The target is a bacterial DUF3768 domain-containing protein. Its binding site combines a strand, the loops around it and a helical surface, with both hydrophobic and charged side chains.

Target sequence: MPDANTAKIAALNDRARQRLDHCRWILTQGVLSCDPLTVAELLIAVEDFDGFTPDNDPYAEHDCGVIKLSGNTFFWKFDYYDLDLQMHSPDPSDPAVTARVLTIMLADEY

The starting design is a helical minibinder of 81 residues: DSFAEFLREFMEVMRELLQKYEDSEGDLEDQNELLDFLIEIVREFRRILRESDDGELSDEDRELFAEFLKVIREFLARFRR

Predicted structure:
Amino acid sequence: MPDANTAKIAALNDRARQRLDHCRWILTQGVLSCDPLTVAELLIAVEDFDGFTPDNDPYAEHDCGVIKLSGNTFFWKFDYYDLDLQMHSPDPSDPAVTARVLTIMLADEY
Amino acid sequence: DSFAEFLREFMEVMRELLQKYEDSEGDLEDQNELLDFLIEIVREFRRILRESDDGELSDEDRELFAEFLKVIREFLARFRR
């Protein structure tokens, strides 16, 4: 069972992914080259993502996932920075010191 | 018609939000507002298209929808790293 800190990180990641809390969103050039409706559907699929398993999310942080859509395989991933976006966050479980960045890419760009 | 009026209105609001985002030099709050609006519009149009009796757009509506897709692409380009 995940410890309390990991559960906090997962909850913060879920809220940011669902746009209940603000985070920085980045789309790679590969994603932007896709049909615009496919990209919009991808954003909806990221919001609705619920495919976490012990195999693909072994630490239960809810920090990345794979989405297959319109014949493509996409990957989304959180990274945690300090508020100045210069270094890793000193504590990803604390939003007061963490800037979350959600990047969406083609799986072969990873 | 009412479909065309909704598309024009949504494109106008999207352009206003895009301008606000650019004026704020990519402010985080403005980026999230862009995303919220884009996703809501797309959900609305997918629902409308699914509920249409014939599922077809007139030639005029198709041209307007093509313009709408161009605006979405311009919008999404602002999320590039």
């Amino acid at each position: 069972m995940p410890d309390a800190n990991t559960a906090k990180i997962a909850a913060l990641n879920d809220r940011a992914r669902q746009r209940l809390d603000h985070c920085r969103w980045i789309l790679t050039q590969g994603v932007l080259s896709c049909d615009p409706l496919t990209v919009a559907e991808l954003l909806i699929a990221v919001e609705d993502f619920d495919g976490f398993t012990p195999d693909n999310d072994p630490y239960a942080e809810h920090d990345c996932g794979v989405i297959k859509l319109s014949g493509n395989t996409f990957f989304w991933k959180f990274d945690y920075y300090d508020l100045d976006l210069q270094m890793h966050s000193p504590d990803p479980s604390d939003p007061a010191v963490t800037a979350r960045v959600l990047t969406i890419m083609l799986a072969d760009e990873y | 018609d009412s479909f065309a009026e909704f598309l024009r209105e949504f494109m106008e609001v999207m352009r206003e939000l895009l301008q606000k985002y650019e004026d704020s030099e990519g402010d985080l709050e403005d980026q999230n507002e862009l995303l919220d609006f884009l996703i809501e519009i797309v959900r609305e149009f997918r629902r409308i298209l699914r509920e249409s009796d014939d599922g077809e757009l007139s030639d005029e509506d198709r041209e307007l929808f093509a313009e709408f897709l161009k605006v979405i692409r311009e919008f999404l380009a602002r999320f590039r790293r």

The binder's second and third helices face the target's strand at R24 to L27, nearby loop residues such as R19 and H22, and the helical stretch from P36 to D48. Each step mutates the template, meaning the best design so far, and is compared with it. All structures and binding effects described here are computed predictions, not experimental results.

## Step 1: L35Y

What happens when L35Y puts a tyrosine on the binder's second helix?

The mutation is predicted to be severely damaging. In the template, L35 rests against target R19 and W25, whereas the mutant cannot be placed on the target with confidence. A large, rigid ring with a polar tip may not fit the space that leucine occupies.

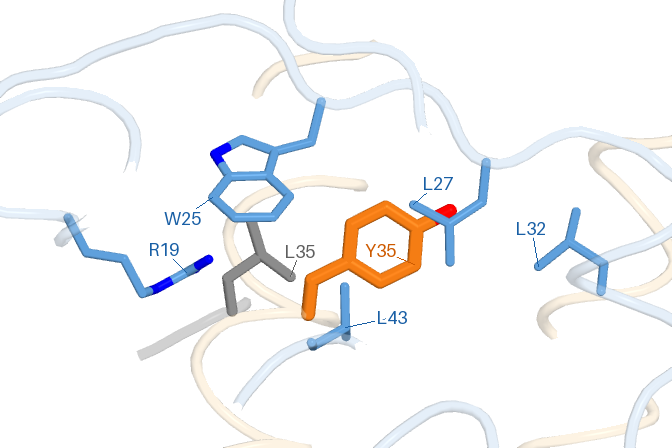
L35Y is shown with the old side chain in gray, the new one in orange, and target R19, W25, L27, L32 and L43 in blue. Each close-up shows one of several predicted models, with close polar atoms joined by dashes; the text follows the consensus of the predictions, so the two can differ.

## Step 2: F79L

How does the binder fare with F79L, at the end of its third helix?

It is expected to be a weaker binder. F79 lies against target W25 and L27 and forms a backbone-to-backbone hydrogen bond with the latter. Leucine keeps both interactions with target L27 but loses W25, suggesting that the aromatic ring covers this strand better. Elsewhere, binder Y21 gains a hydrogen bond to target R24, while binder N32 loses its bond to the backbone of target C23.

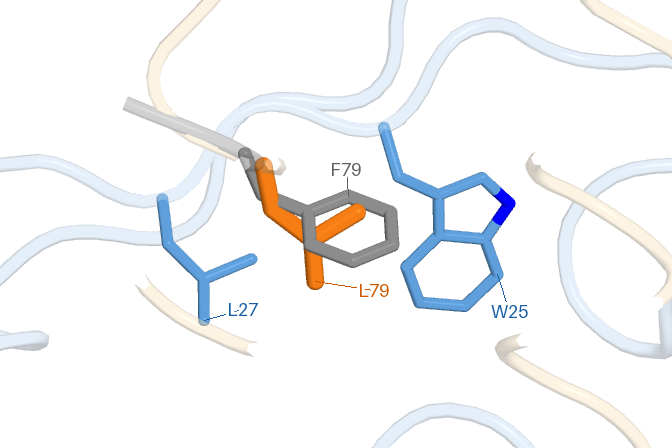
F79L is shown beside target W25 and L27.

## Step 3: D36F and L38R

What comes of combining D36F and L38R in the second helix?

The modelled interface deteriorates sharply, and no reliable bound arrangement emerges. D36F removes a salt bridge to target R19, while L38R puts a charge where leucine grazes the hydrophobic target residue L43. Either could be costly, and this step cannot separate them.

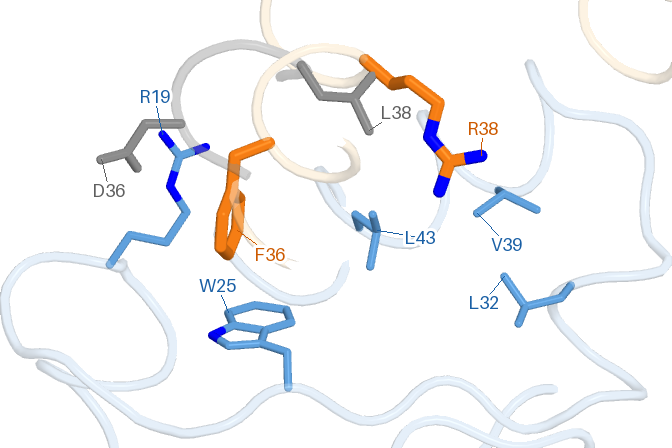
D36F and L38R appear with target R19, W25, L32, V39 and L43.

## Step 4: L38E

What does a negative charge do at position 38, with L38E alone?

It is expected to reduce affinity greatly. Binder L38 makes only marginal contact with target L43, yet the glutamate variant has no dependable placement. Charge may be unwelcome beside this nonpolar surface, or leucine may support the binder's own fold.

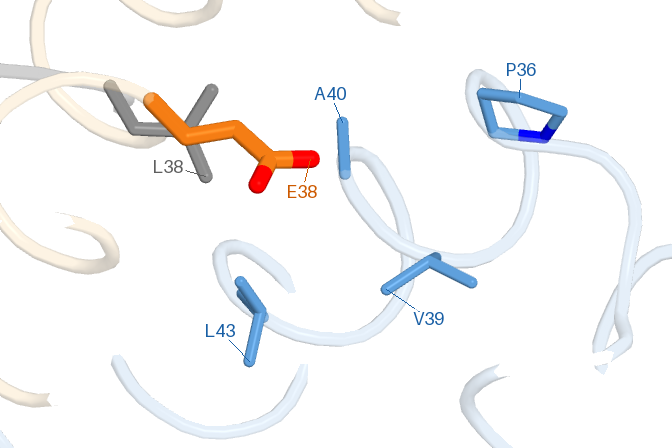
L38E is drawn near target P36, V39, A40 and L43.

## Step 5: L35I

How does exchanging leucine for its isomer, L35I, affect the design?

The result is expected to be a much weaker binder. Leucine's fit against target R19 and W25 gives way to an uncertain binding arrangement. Isoleucine is similarly hydrophobic but branches closer to the backbone, so shape probably matters here.

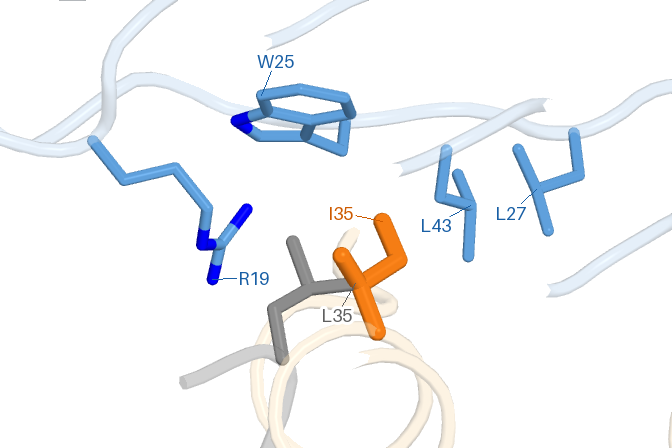
L35I is shown among target R19, W25, L27 and L43.

## Step 6: R80A

What follows when R80A shortens a side chain in the binder's terminal loop?

The mutation is predicted to be advantageous, and it enters the template. Arginine leans on target L32, while alanine only brushes target I26, L27, Q29 and L32. Binder R81 also loosens its contact with target I26. These contacts do not explain the gain, though removing a long, charged side chain from a largely nonpolar patch may help.

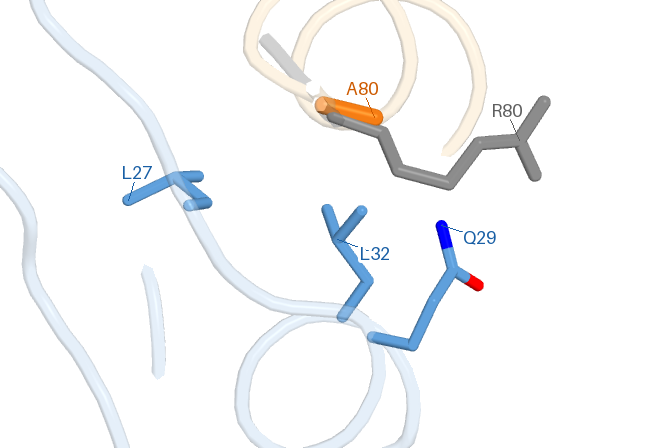
R80A appears beside target L27, Q29 and L32.

## Step 7: Q31V and L76M

What is the effect of Q31V in the second helix together with L76M in the third?

The pair is predicted to be highly damaging. In the template, Q31 touches target R24 and W25 and hydrogen-bonds to the latter's backbone, while binder L76 nestles among target L27, P36 and V39. Valine's side chain cannot form that bond, and methionine is longer and more flexible than leucine. The mutant has no trustworthy bound structure, and neither mutation can be singled out.

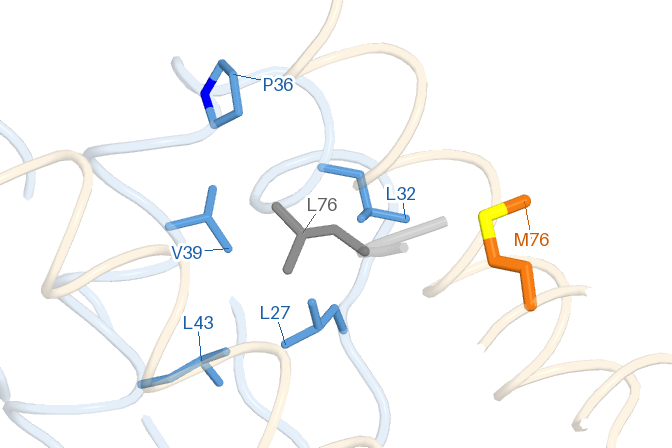
L76M is overlaid on the earlier design's pose, with target L27, L32, P36, V39 and L43.

## Step 8: Q31M

How does the interface respond to Q31M alone?

The modelled interface deteriorates greatly. Methionine still touches target W25 but gives up glutamine's hydrogen bond to that residue's backbone and its contact with target R24. Binder G26 and L28 also let go of target R24, and L28 trades target C23 for D21, while binder N32 gains a bond to the backbone of target R19. A long nonpolar side chain may sit poorly by the strand's polar backbone and displace its neighbours.

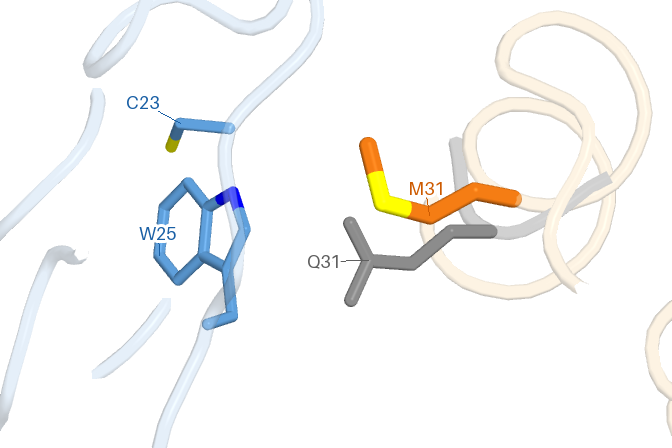
Q31M is shown near target C23 and W25, with the old binder overlaid on the new pose.

## Step 9: F79I

What does F79I do to the end of the third helix?

It is expected to reduce affinity. Isoleucine only skims target W25 and loses both the packing and the backbone hydrogen bond that phenylalanine makes with target L27. Contacts also rearrange along the second helix, where binder N32 switches its hydrogen bond from the backbone of target C23 to that of D21. As with leucine, a smaller aliphatic group seems a poor substitute for the ring.

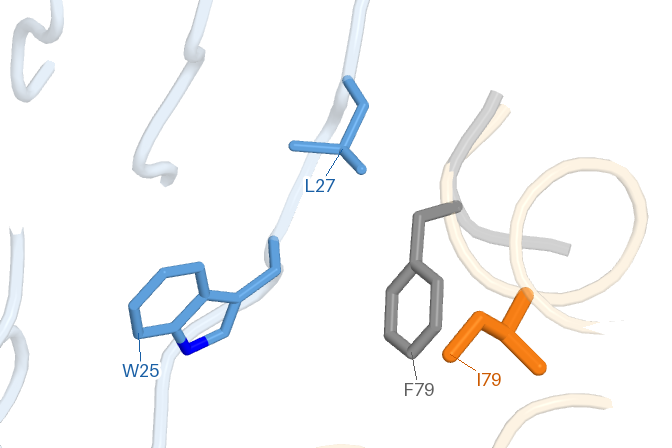
F79I is drawn with target W25 and L27.

## Step 10: N32D and A80Y

Where does pairing N32D in the second helix with A80Y in the terminal loop lead?

The combination is predicted to be damaging. Aspartate stays against target H22 and hydrogen-bonds to it but, lacking asparagine's amide donor, loses the bond to the backbone of target C23. Tyrosine makes fuller contact than alanine, reaching target T28, Q29 and L32, while binder I39 parts from target R19 and L43. The added packing apparently fails to offset the losses, though each mutation's share is unknown.

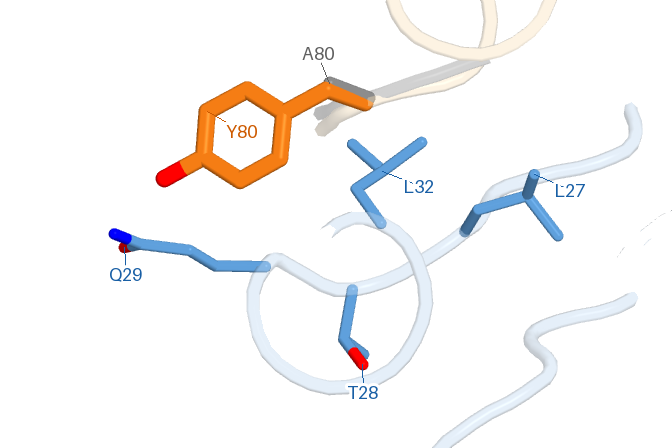
A80Y appears with target L27, T28, Q29 and L32.

## Step 11: L28F and R46T

What happens with L28F and R46T, far apart on the second helix?

This variant is expected to be a weaker binder. L28 spans target H22, C23 and R24, but the bulkier phenylalanine retains only R24. Short, neutral threonine loses arginine's salt bridge to target E41 and its contact with target I44. Binder G26 also loses its hydrogen bond to target R24. Both mutations plausibly contribute.

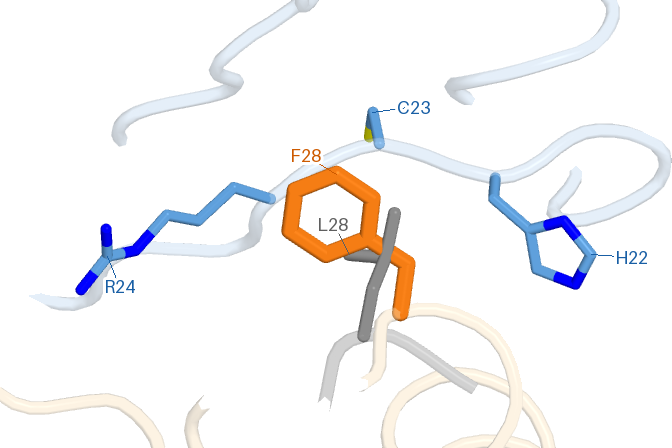
L28F is shown beside target H22, C23 and R24.

## Step 12: R50F and F79M

How do R50F in the second helix and F79M in the third fare together?

They are expected to reduce affinity substantially. Binder R50 forms a salt bridge with target E41, whereas phenylalanine there finds no lasting partner. Methionine preserves the contacts of F79 with target W25 and L27, including the backbone hydrogen bond, but binder N32 loses its bond to target C23. The missing charge pair and the missing ring at position 79 could both matter.

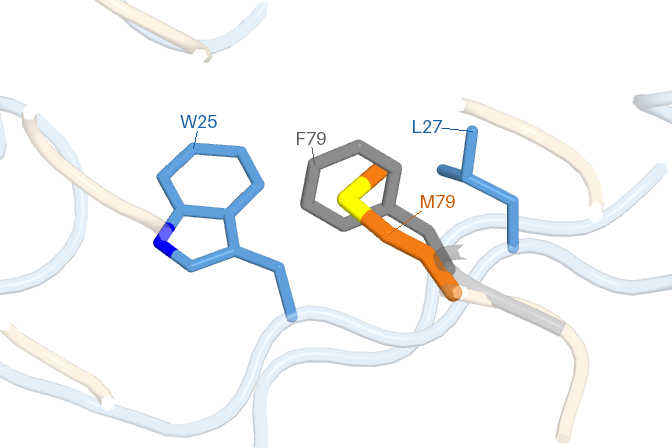
F79M is drawn next to target W25 and L27.

## Step 13: L76I

What does moving a side-chain branch with L76I do in the third helix?

The modelled interface deteriorates. Isoleucine keeps leucine's contacts with target P36 and V39 but exchanges target L27 for L32. Farther away, binder N32 leaves target H22 and C23 for R19. Leucine's shape may be better at bridging the target's strand and helix.

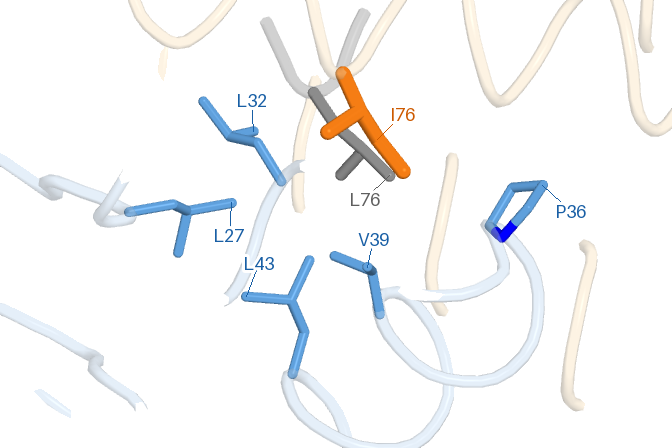
L76I appears among target L27, L32, P36, V39 and L43.

## Step 14: L35Q and F65H

What results when L35Q and F65H make both contacting helices more polar?

The pair is predicted to be damaging. Glutamine meets target R19, W25 and L43 as leucine does, and histidine, like phenylalanine, only grazes target L37, so the direct contacts do not explain the decline. A polar amide may be costly in the largely hydrophobic setting of position 35, although its effect is not isolated. Nearby, binder E29 separates from target H22, and binder N32 loses its bond to target C23.

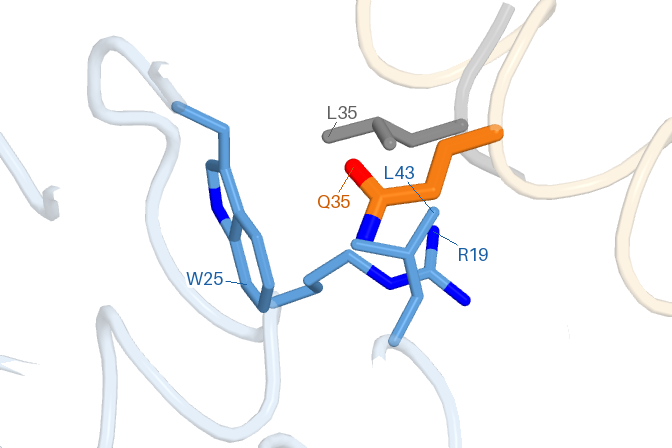
L35Q is shown with target R19, W25 and L43.

## Step 15: Q31N and R81P

How does the design respond to Q31N together with R81P, at the binder's C-terminus?

The modelled interface improves, and both mutations join R80A in the template. The shorter asparagine makes no persistent contact, giving up glutamine's packing against target R24 and W25 and its hydrogen bond to the W25 backbone. Proline settles against target I26, L27 and T28, where arginine only brushes I26 and L27.

A compact, rigid, nonpolar ring plausibly suits this patch, but neither mutation is tried alone, so the credit cannot be assigned. The hydrogen bond from position 31 is evidently dispensable in this combination.

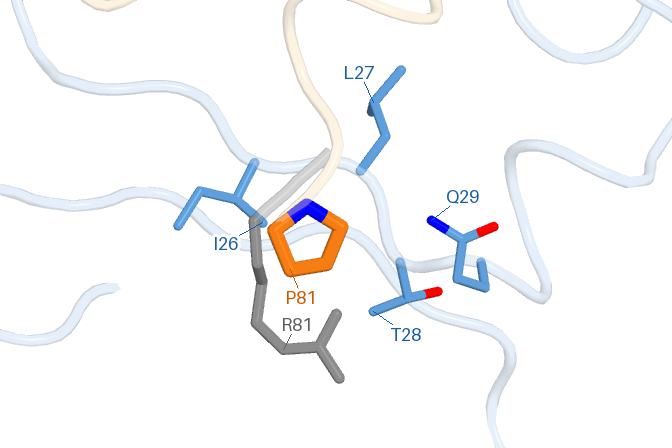
R81P is drawn beside target I26, L27, T28 and Q29.

## Step 16: F79M

What does F79M do by itself on the updated template?

It is predicted to be strongly damaging. Phenylalanine's packing against target W25 and L27 disappears along with the backbone hydrogen bond, and methionine finds no stable contact. The binder shifts, separating its L28, N32 and R43 from target C23, H22 and I44, respectively. Methionine can reach the strand, as in step 12, but a flexible chain probably anchors there less securely than a flat ring.

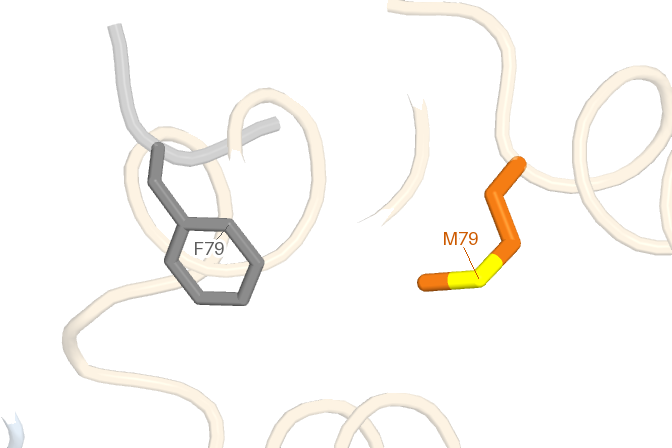
F79M is shown with the old binder overlaid on the new pose and no target residue near enough to draw.

## Step 17: L35V

What is the effect of a smaller hydrophobic side chain, with L35V?

The variant is expected to be a far weaker binder. Valine keeps leucine's contacts with target R19, W25 and L43 and adds L27, so its own partners do not explain the result. The start of the helix rearranges, however: binder D30 and N31 hydrogen-bond to the backbone of target W25, binder L28 leaves target C23 and R24, and binder N32 leaves target H22. Like isoleucine, valine branches near the backbone, which may alter how the helix sits.

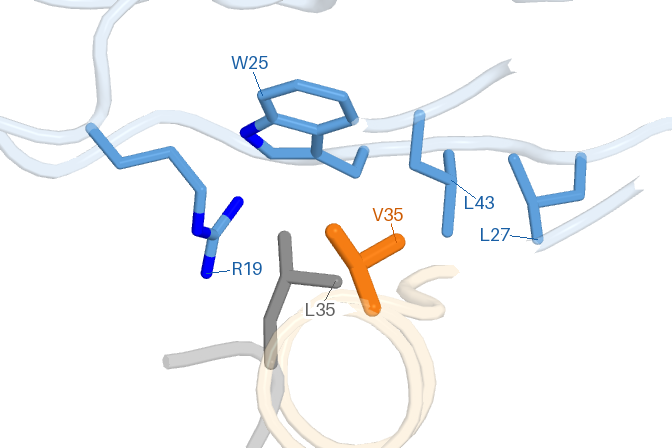
L35V appears with target R19, W25, L27 and L43.

## The resulting design

The best design overall comes from step 15 and carries Q31N, R80A and R81P. Its interface is modelled with confidence, and it is expected to be a much stronger binder than the starting design.

Final sequence: DSFAEFLREFMEVMRELLQKYEDSEGDLEDNNELLDFLIEIVREFRRILRESDDGELSDEDRELFAEFLKVIREFLARFAP

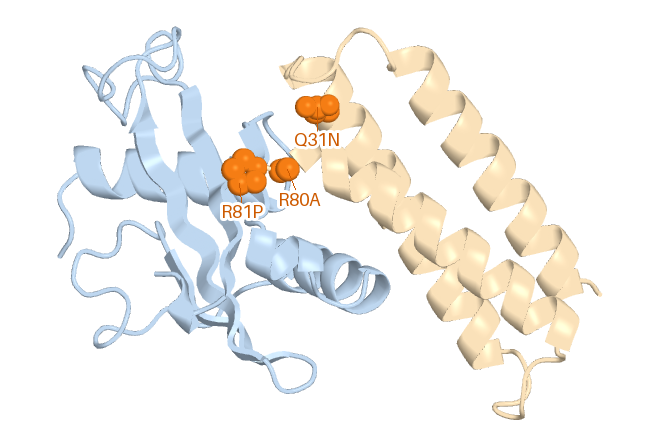
The whole final complex shows the target in pale blue and the binder in pale orange, with the Q31N, R80A and R81P side chains as orange spheres.

## What does this target want from a binder?

The predictions favor a precisely shaped hydrophobic centre: binder L35 against target R19, W25 and L43, binder L76 between target L27, P36 and V39, and binder F79 over target W25 and L27, with a backbone hydrogen bond to L27. Binder I39, V42, F45, F65, L69 and I72 extend the nonpolar face along the target's helix, though none is mutated on its own.

Around this centre, the favored design keeps L28 by target C23 and R24, N32 bonded to the backbone of target C23, and salt bridges from D36 to target R19 and from R43 to target E47. Its tail has compact alanine and proline at positions 80 and 81, the latter introduced together with N31.

The predictions argue against tyrosine, isoleucine or valine at binder position 35, isoleucine at 76, nonaromatic replacements at 79, methionine at 31 and charge at 38. Removing the salt bridges of binder D36, R46 or R50 also looks unfavorable, although that evidence comes only from paired mutations.